Fitting a minibinder to a dTTP/UTP pyrophosphatase

The target is a dTTP/UTP pyrophosphatase from Lentisphaerota, possibly a single domain of the protein. Its site consists mainly of a beta strand and a nearby helix, and the binder is a 67-residue miniprotein. Nothing here is measured: the structures are computed, and each change in binding reflects how a model rates the predicted interface.

Target sequence: MEIILASGSPRRRELLESFRIPFRVFVPEVTELEQGVDFRTVAVSNAELKADAAAEVFPDALVIGADTVIELEHSILGKPSGRENAEQMLLRMSGRSHNVVTGVCMACRNRQIRICFADVSKVFFKEIGLETIRHYMSLVNVMDKAGAYAVQEHGELIIDRVEGSVNNVIGLPVERIAETLRLNGLL

Starting binder: MRKLAAFKVEGDYLVIYLLVSYFDLSPEEKERIYEEVQRLNRERRAKGGGIYQRIERFEPENLPESQ

Co-folded model of the target and the binder:
């Protein structure tokens, strides 16, 4: 059964490649939710939208949709609107923890398969000030990253620890995907 | 032998509650969960159903009574 990654994310592609799972990429055109009462529901709903769009094009393939949401203080953090906004996001996370949620939906239309879950990691930031933040921002393109950071890019400057999957924080909990497929006899 | 997972049917979906952190499961414990999921999938397919699942982390207020 062919696997389709329904995401244009280079990070998700690289993660899935690292698990030696053969796949193709299809980037669906969908309107994502940016708000909702529950951040897990937002992440899973967006993953479902992407998987459903890909499953219509590739009904015999197992399609994988994913969406990653950062939750801080009961609100969802998107990509920064500008450099000052990026600094403020990083300051808000300083010395605190926040949740990173990736919703996953795996579907095959013609085999009646639909498996959904949310994977949650908690990220603990070091106490950081503007000097450290500006240094970090000189090394990392924060403008294309939700929450203005990426754990895999100089994360040691700003992150104390991660509880849960680091791959989830990067953008795709490939460990749980592989095990979920094995649990269902799909590997 | 500790409880590893709980299973609940909600409409067309099988909801799987993992009661122990996945990373704390031994290989033998993972195989036991695998066998039970495969059994439940065969039962649902025999009734004309598909594989429709939600996989949840442990949440005490959501734990099925049959667990």
């Amino acid at each position: 059964m062919e696997i389709i990654l329904a995401s244009g994310s280079p990070r998700r592609r690289e993660l899935l490649e690292s698990f030696r799972i053969p796949f193709r990429v299809f980037v669906p055109e969908v309107t994502e939710l940016e708000q909702g009462v529950d951040f897990r529901t937002v992440a899973v709903s967006n993953a479902e939208l992407k998987a459903d769009a890909a499953a219509e094009v590739f009904p015999d393939a197992l399609v994988i949709g994913a969406d990653t949401v950062i939750e801080l203080e009961h609100s969802i953090l998107g990509k920064p609107s500008g450099r000052e906004n990026a600094e403020q996001m990083l300051l808000r996370m300083s010395g605190r923890s926040h949740n990173v949620v990736t919703g996953v939906c795996m579907a095959c239309r013609n085999r009646q398969i639909r498996i959904c879950f949310a994977d949650v990691s908690k990220v603990f930031f070091k106490e950081i000030g503007l000097e450290t933040i500006r240094h970090y921002m000189s090394l990392v393109n924060v403008m294309d990253k939700a929450g203005a950071y990426a754990v895999q890019e100089h994360g040691e400057l700003i992150i104390d620890r991660v509880e849960g999957s680091v791959n989830n924080v990067i953008g795709l909990p490939v460990e749980r995907i592989a095990e979920t497929l094995r649990l269902n006899g799909l590997l | 032998m500790r409880k590893l997972a709980a299973f609940k049917v909600e409409g067309d979906y099988l909801v799987i509650y993992l009661l122990v952190s996945y990373f704390d499961l031994s290989p033998e414990e993972k195989e036991r969960i695998y066998e039970e999921v495969q059994r439940l999938n065969r039962e649902r397919r025999a009734k004309g159903g598909g594989i429709y699942q939600r996989i949840e982390r442990f949440e005490p207020e959501n734990l099925p009574e049959s667990q």

At the start, the binder's third strand pairs with the target's strand, with Ile51, Gln53 and Ile55 making backbone hydrogen bonds to target Gln112, Arg114 and Cys116. The binder's helix meets target Arg182, Leu183 and Asn184. Each candidate mutates the working design, the best binder so far, and is compared with it.

What happens when binder glutamate 31 is mutated to tyrosine? Predicted binding is weaker. Glu31, on the helix, forms a salt bridge with target Arg182, which neutral tyrosine cannot do. The model cannot place this candidate reliably, so the lost charge is only a likely explanation.

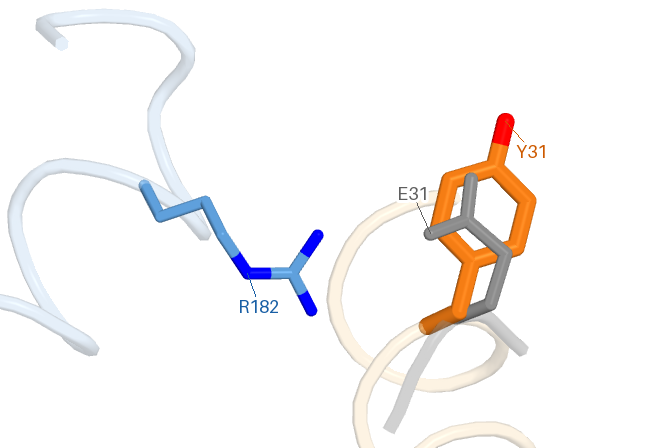
Glutamate 31 to tyrosine near target Arg182, overlaid on the earlier pose, with the old side chain gray, the new one orange and target residues blue. Dashes in these pictures mark polar contacts in a single prediction; the text goes by what most predictions agree on, which may be fewer bonds.

How does asparagine 41 to tyrosine fare? It gives weaker predicted binding. Further along the binder's helix, Asn41 hydrogen bonds to target Asn184. A long aromatic side chain may be unable to reproduce that short polar link, though the candidate's position on the target is uncertain.

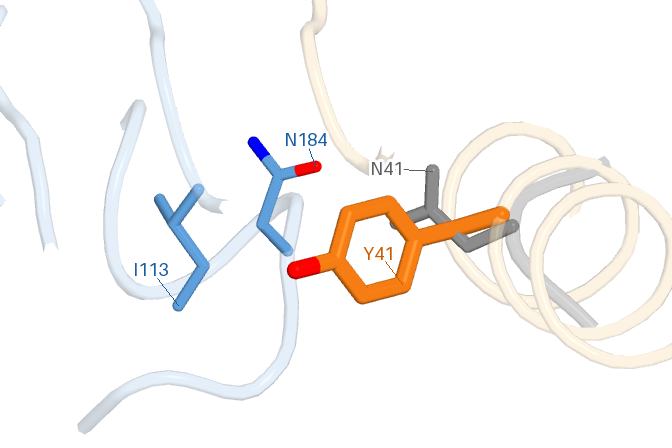
Asparagine 41 to tyrosine, overlaid on the earlier pose, with target Ile113 and Asn184.

What about glutamate 31 to tryptophan? Predicted binding weakens, and there is no dependable pose to inspect. Aromatic rings can stack against arginine, but both tried here lose to glutamate, suggesting that target Arg182 is better met by a negative charge.

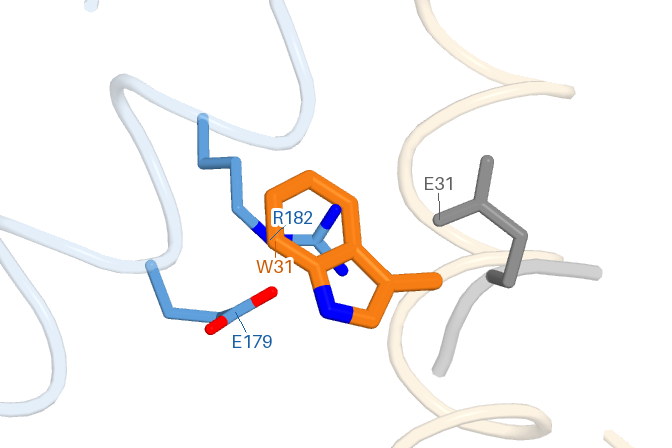
Glutamate 31 to tryptophan, overlaid on the earlier pose, with target Glu179 and Arg182.

What does arginine 57 to tyrosine do? Binding is predicted to be weaker. Arg57, on the binder's third strand, has mixed surroundings: it forms a salt bridge with target Asp119 but lies near the like charge of target Arg176. Tyrosine gives up the charge and adds a rigid ring. With the pose unresolved, it is unclear which matters.

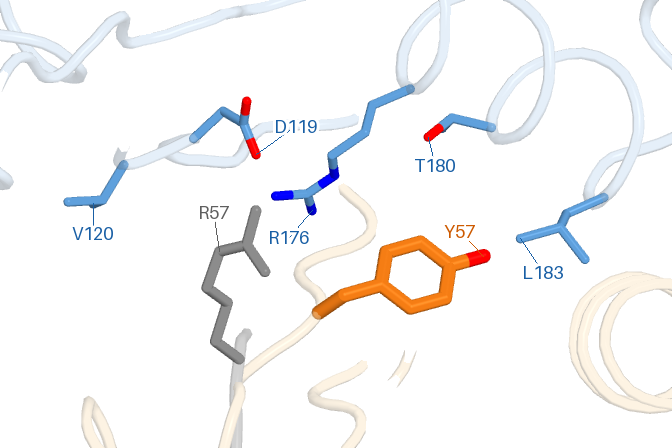
Arginine 57 to tyrosine, overlaid on the earlier pose, with target residues including Asp119 and Arg176.

How does the binder respond to arginine 54 to phenylalanine? Its predicted binding is weaker. Arg54 sits in the pairing strand but only grazes target Cys116, and the candidate cannot be placed with confidence, so the contacts do not explain the result.

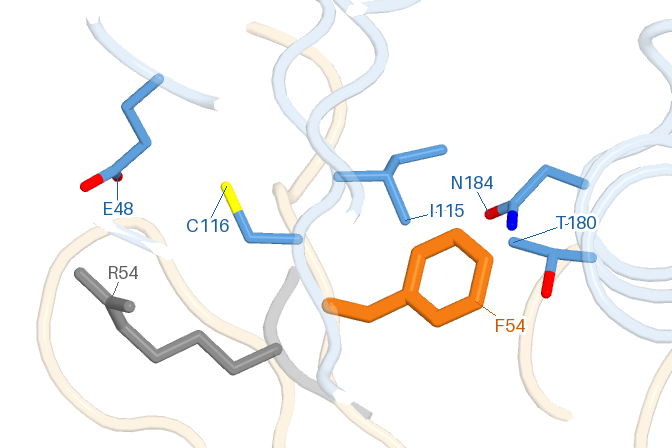
Arginine 54 to phenylalanine, overlaid on the earlier pose, with target residues including Ile115 and Cys116.

And arginine 45 to proline? The prediction is weaker binding, with no settled pose. Arg45 has no lasting target contact at this stage, but it belongs to the binder's helix. Proline lacks the backbone hydrogen that a helix uses for bonding, and may distort it.

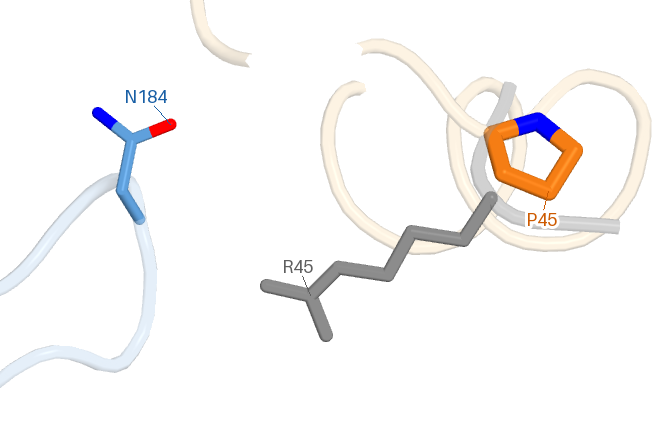
Arginine 45 to proline, overlaid on the earlier pose, with target Asn184.

What comes of tyrosine 52 to serine? Predicted binding is weaker. From the binder's pairing strand, Tyr52 lies against target Gln112 and Arg114. Serine is probably too small to cover those long side chains, although its modelled placement is unreliable. The starting binder remains the working design.

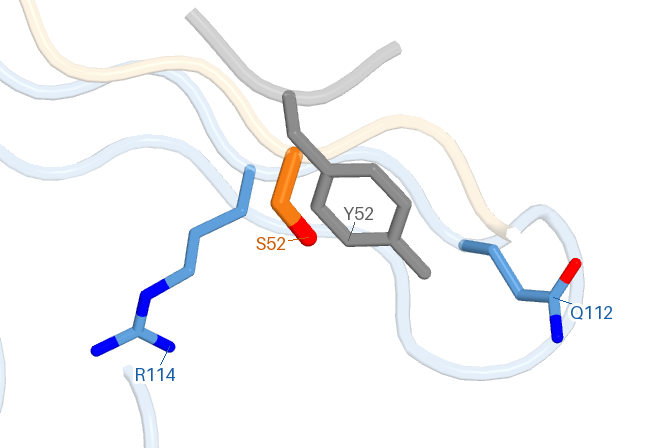
Tyrosine 52 to serine, with target Gln112 and Arg114.

What follows from phenylalanine 58 to glutamine? Predicted binding is much stronger, and this candidate becomes the working design. Neither residue keeps a target contact from this position on the third strand, yet the interface shifts. Binder Tyr13 now rests against target Arg114, Tyr22 against Arg176 and Phe23 against Gly164. Meanwhile binder Ile33, Ile51 and Ile55 lose their packing with target Leu183, Ile113 and Thr180, respectively. The effect appears indirect: replacing a hydrophobic ring with a polar amide may let the binder settle differently.

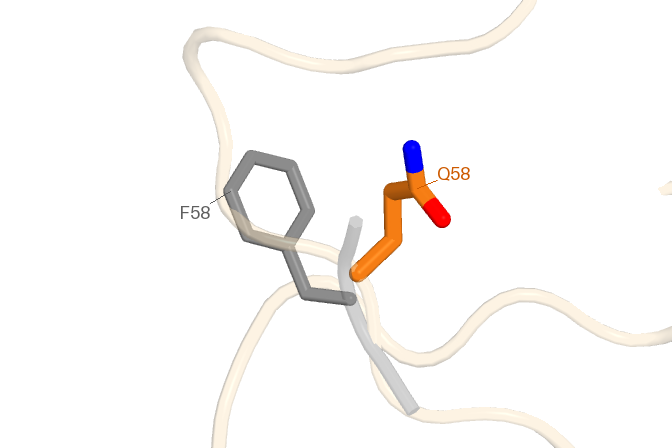
Phenylalanine 58 to glutamine, with the old binder overlaid on the new pose and no target residue near enough to draw.

Where does glycine 50 to proline lead? It leads to much weaker predicted binding. Gly50 just brushes target Gln112 from the binder loop that enters the pairing strand. Glycine allows backbone angles that proline forbids, so the strand's approach may be disturbed, but no trustworthy pose is available to confirm this.

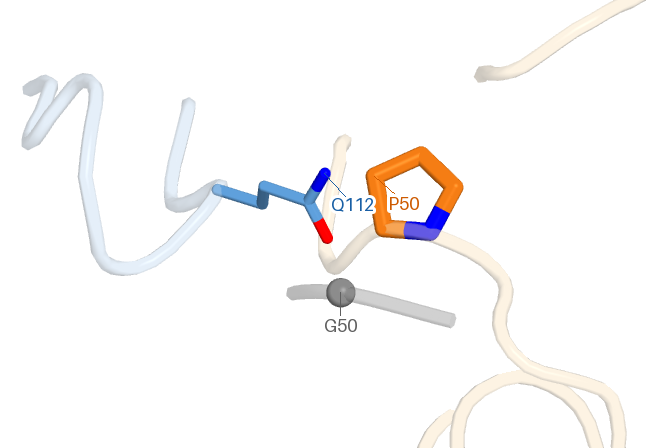
Glycine 50 to proline, with target Gln112.

How does glutamine 53 to glutamate compare? Predicted binding is weaker. Glu53 keeps the glutamine's contacts: backbone bonds to target Arg114 and Cys116, packing with Ile115 and a hydrogen bond to Asn184. However, binder Gln38 and Asn41 both lose contact with Asn184. Glutamate's side chain cannot donate a hydrogen bond as glutamine's does, which may unsettle this cluster of amides.

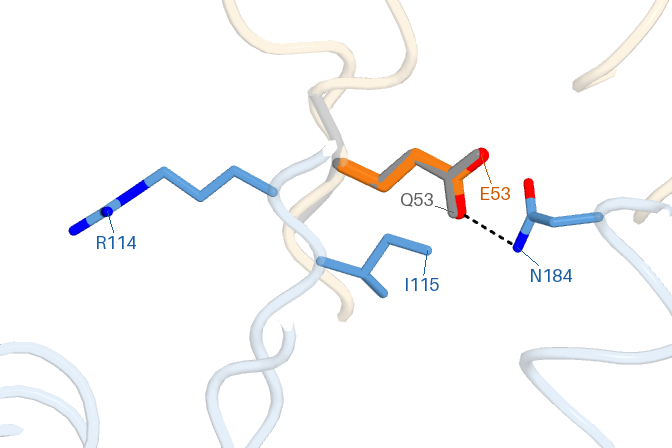
Glutamine 53 to glutamate, with target Arg114, Ile115 and Asn184.

What is the effect of valine 37 to alanine? Binding is predicted to be much weaker. Val37, on the binder's helix, makes only marginal contact with target Asn184. Alanine makes no steady contact, and the hydrogen bond from binder Asn41 to Asn184 also disappears. Valine's bulk probably helps hold the helix in position, so a residue can matter more than its direct contacts suggest.

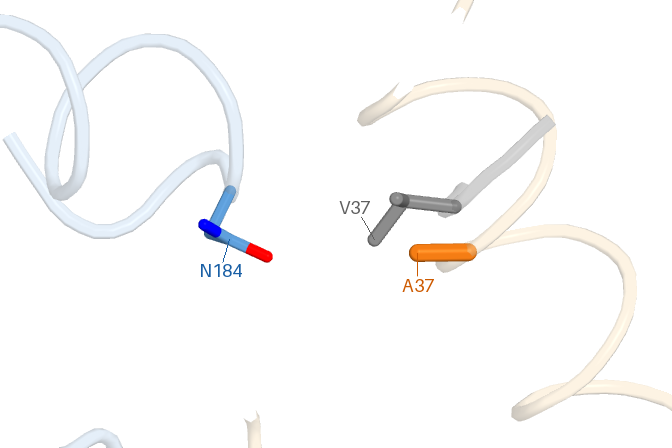
Valine 37 to alanine, with target Asn184.

What happens with tyrosine 52 to arginine? Predicted binding weakens. Arg52 still lies against target Arg114, but brings a like charge beside it and leaves Gln112 uncovered. Binder Tyr22 moves from target Arg176 to Glu179, Phe23 moves from Gly164 to Glu175, and Ile33 regains Leu183, while the salt bridge from Glu31 to Arg182 is lost. Together with the serine result, this suggests that position 52 suits a broad, uncharged side chain.

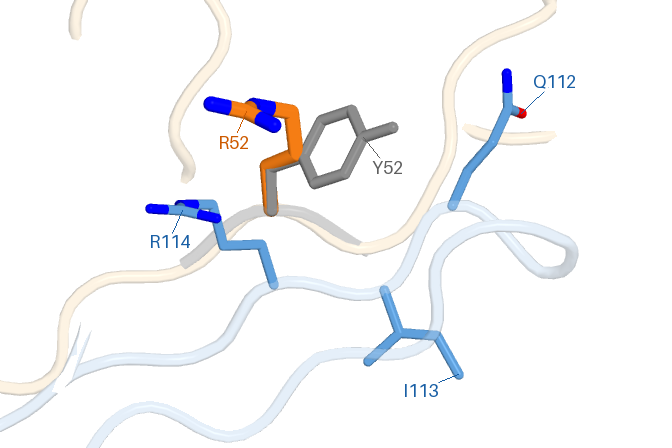
Tyrosine 52 to arginine, with target Gln112, Ile113 and Arg114.

How does arginine 57 to glutamine turn out? Predicted binding is stronger, and the mutation joins the working design. By this stage binder Arg57 has no steady target contact, and Gln57 has none either, so the contacts leave the gain unexplained. Tyrosine also removed the charge and did worse, but in the starting binder, where the salt bridge to target Asp119 was present. Both side chain and context may matter.

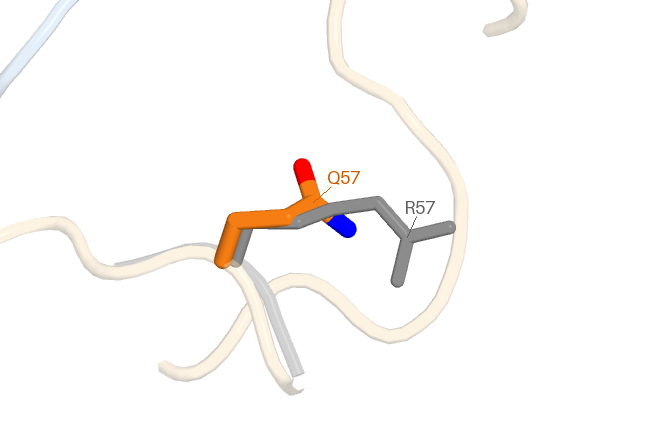
Arginine 57 to glutamine, with no target residue near enough to draw.

What does glycine 49 to leucine bring? It brings stronger predicted binding and is carried forward. Gly49, in the binder loop before the pairing strand, lightly touches target Gln112, whereas Leu49 has no lasting contact. Binder Arg45, however, gains a hydrogen bond to the backbone of target Arg111. Leucine may restrict the loop in a way that positions the end of the helix.

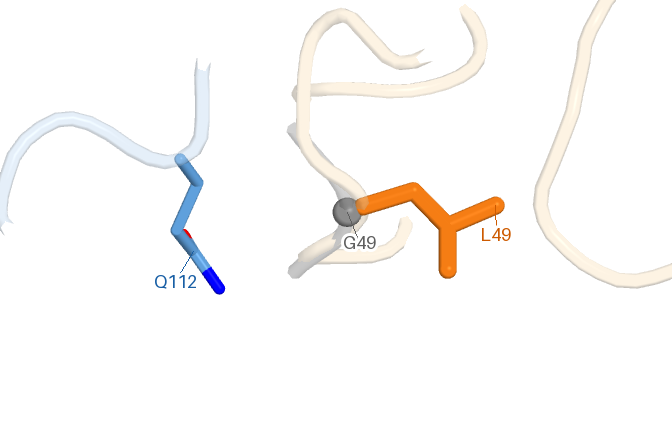
Glycine 49 to leucine, with target Gln112.

And phenylalanine 23 to leucine? Predicted binding is weaker. Both side chains reach from a binder loop to target Gly164, but with leucine, binder Glu31 loses its salt bridge to Arg182, and Tyr34 and Gln38 no longer lie against Asn184. A flat ring may sit better on the backbone that glycine exposes, steadying the binder as a whole.

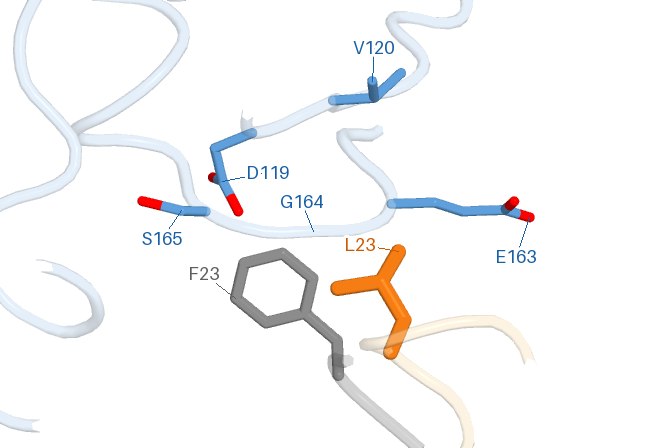
Phenylalanine 23 to leucine, with target Gly164 and neighbors including Glu163 and Ser165.

The best design carries three mutations: glycine 49 to leucine, arginine 57 to glutamine and phenylalanine 58 to glutamine. Its predicted binding is much stronger than the starting binder's, and its interface is modelled with confidence, although none of the three new residues holds a steady target contact.

Final binder: MRKLAAFKVEGDYLVIYLLVSYFDLSPEEKERIYEEVQRLNRERRAKGLGIYQRIEQQEPENLPESQ

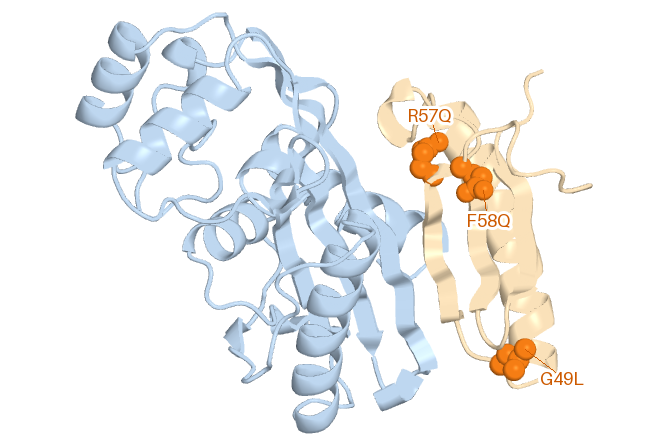
The final complex, with the target pale blue, the binder pale orange and the side chains that differ from the start as orange spheres.

What does this target want from a binder? The predictions favor a strand that pairs with target Gln112 through Cys116, using binder Ile51, Gln53 and Ile55, with an aromatic Tyr52 across target Gln112 and Arg114. Around target Asn184, they favor neutral amides at binder positions 41 and 53, alongside Gln38 and Tyr34 and supported by valine at 37. They also favor an acidic residue at 31 facing target Arg182 and a ring at 23 over target Gly164. In the best model, binder Tyr13 meets target Arg114, Tyr22 and Lys30 meet Glu179, and Arg45 reaches the backbone of Arg111. Away from direct contact, leucine at 49 and glutamine at 57 and 58 are preferred. The predictions argue against proline at 45 or 50, aromatic replacements at 31, 41, 54 or 57, smaller side chains at 23, 37 or 52, a positive charge at 52 and a negative one at 53.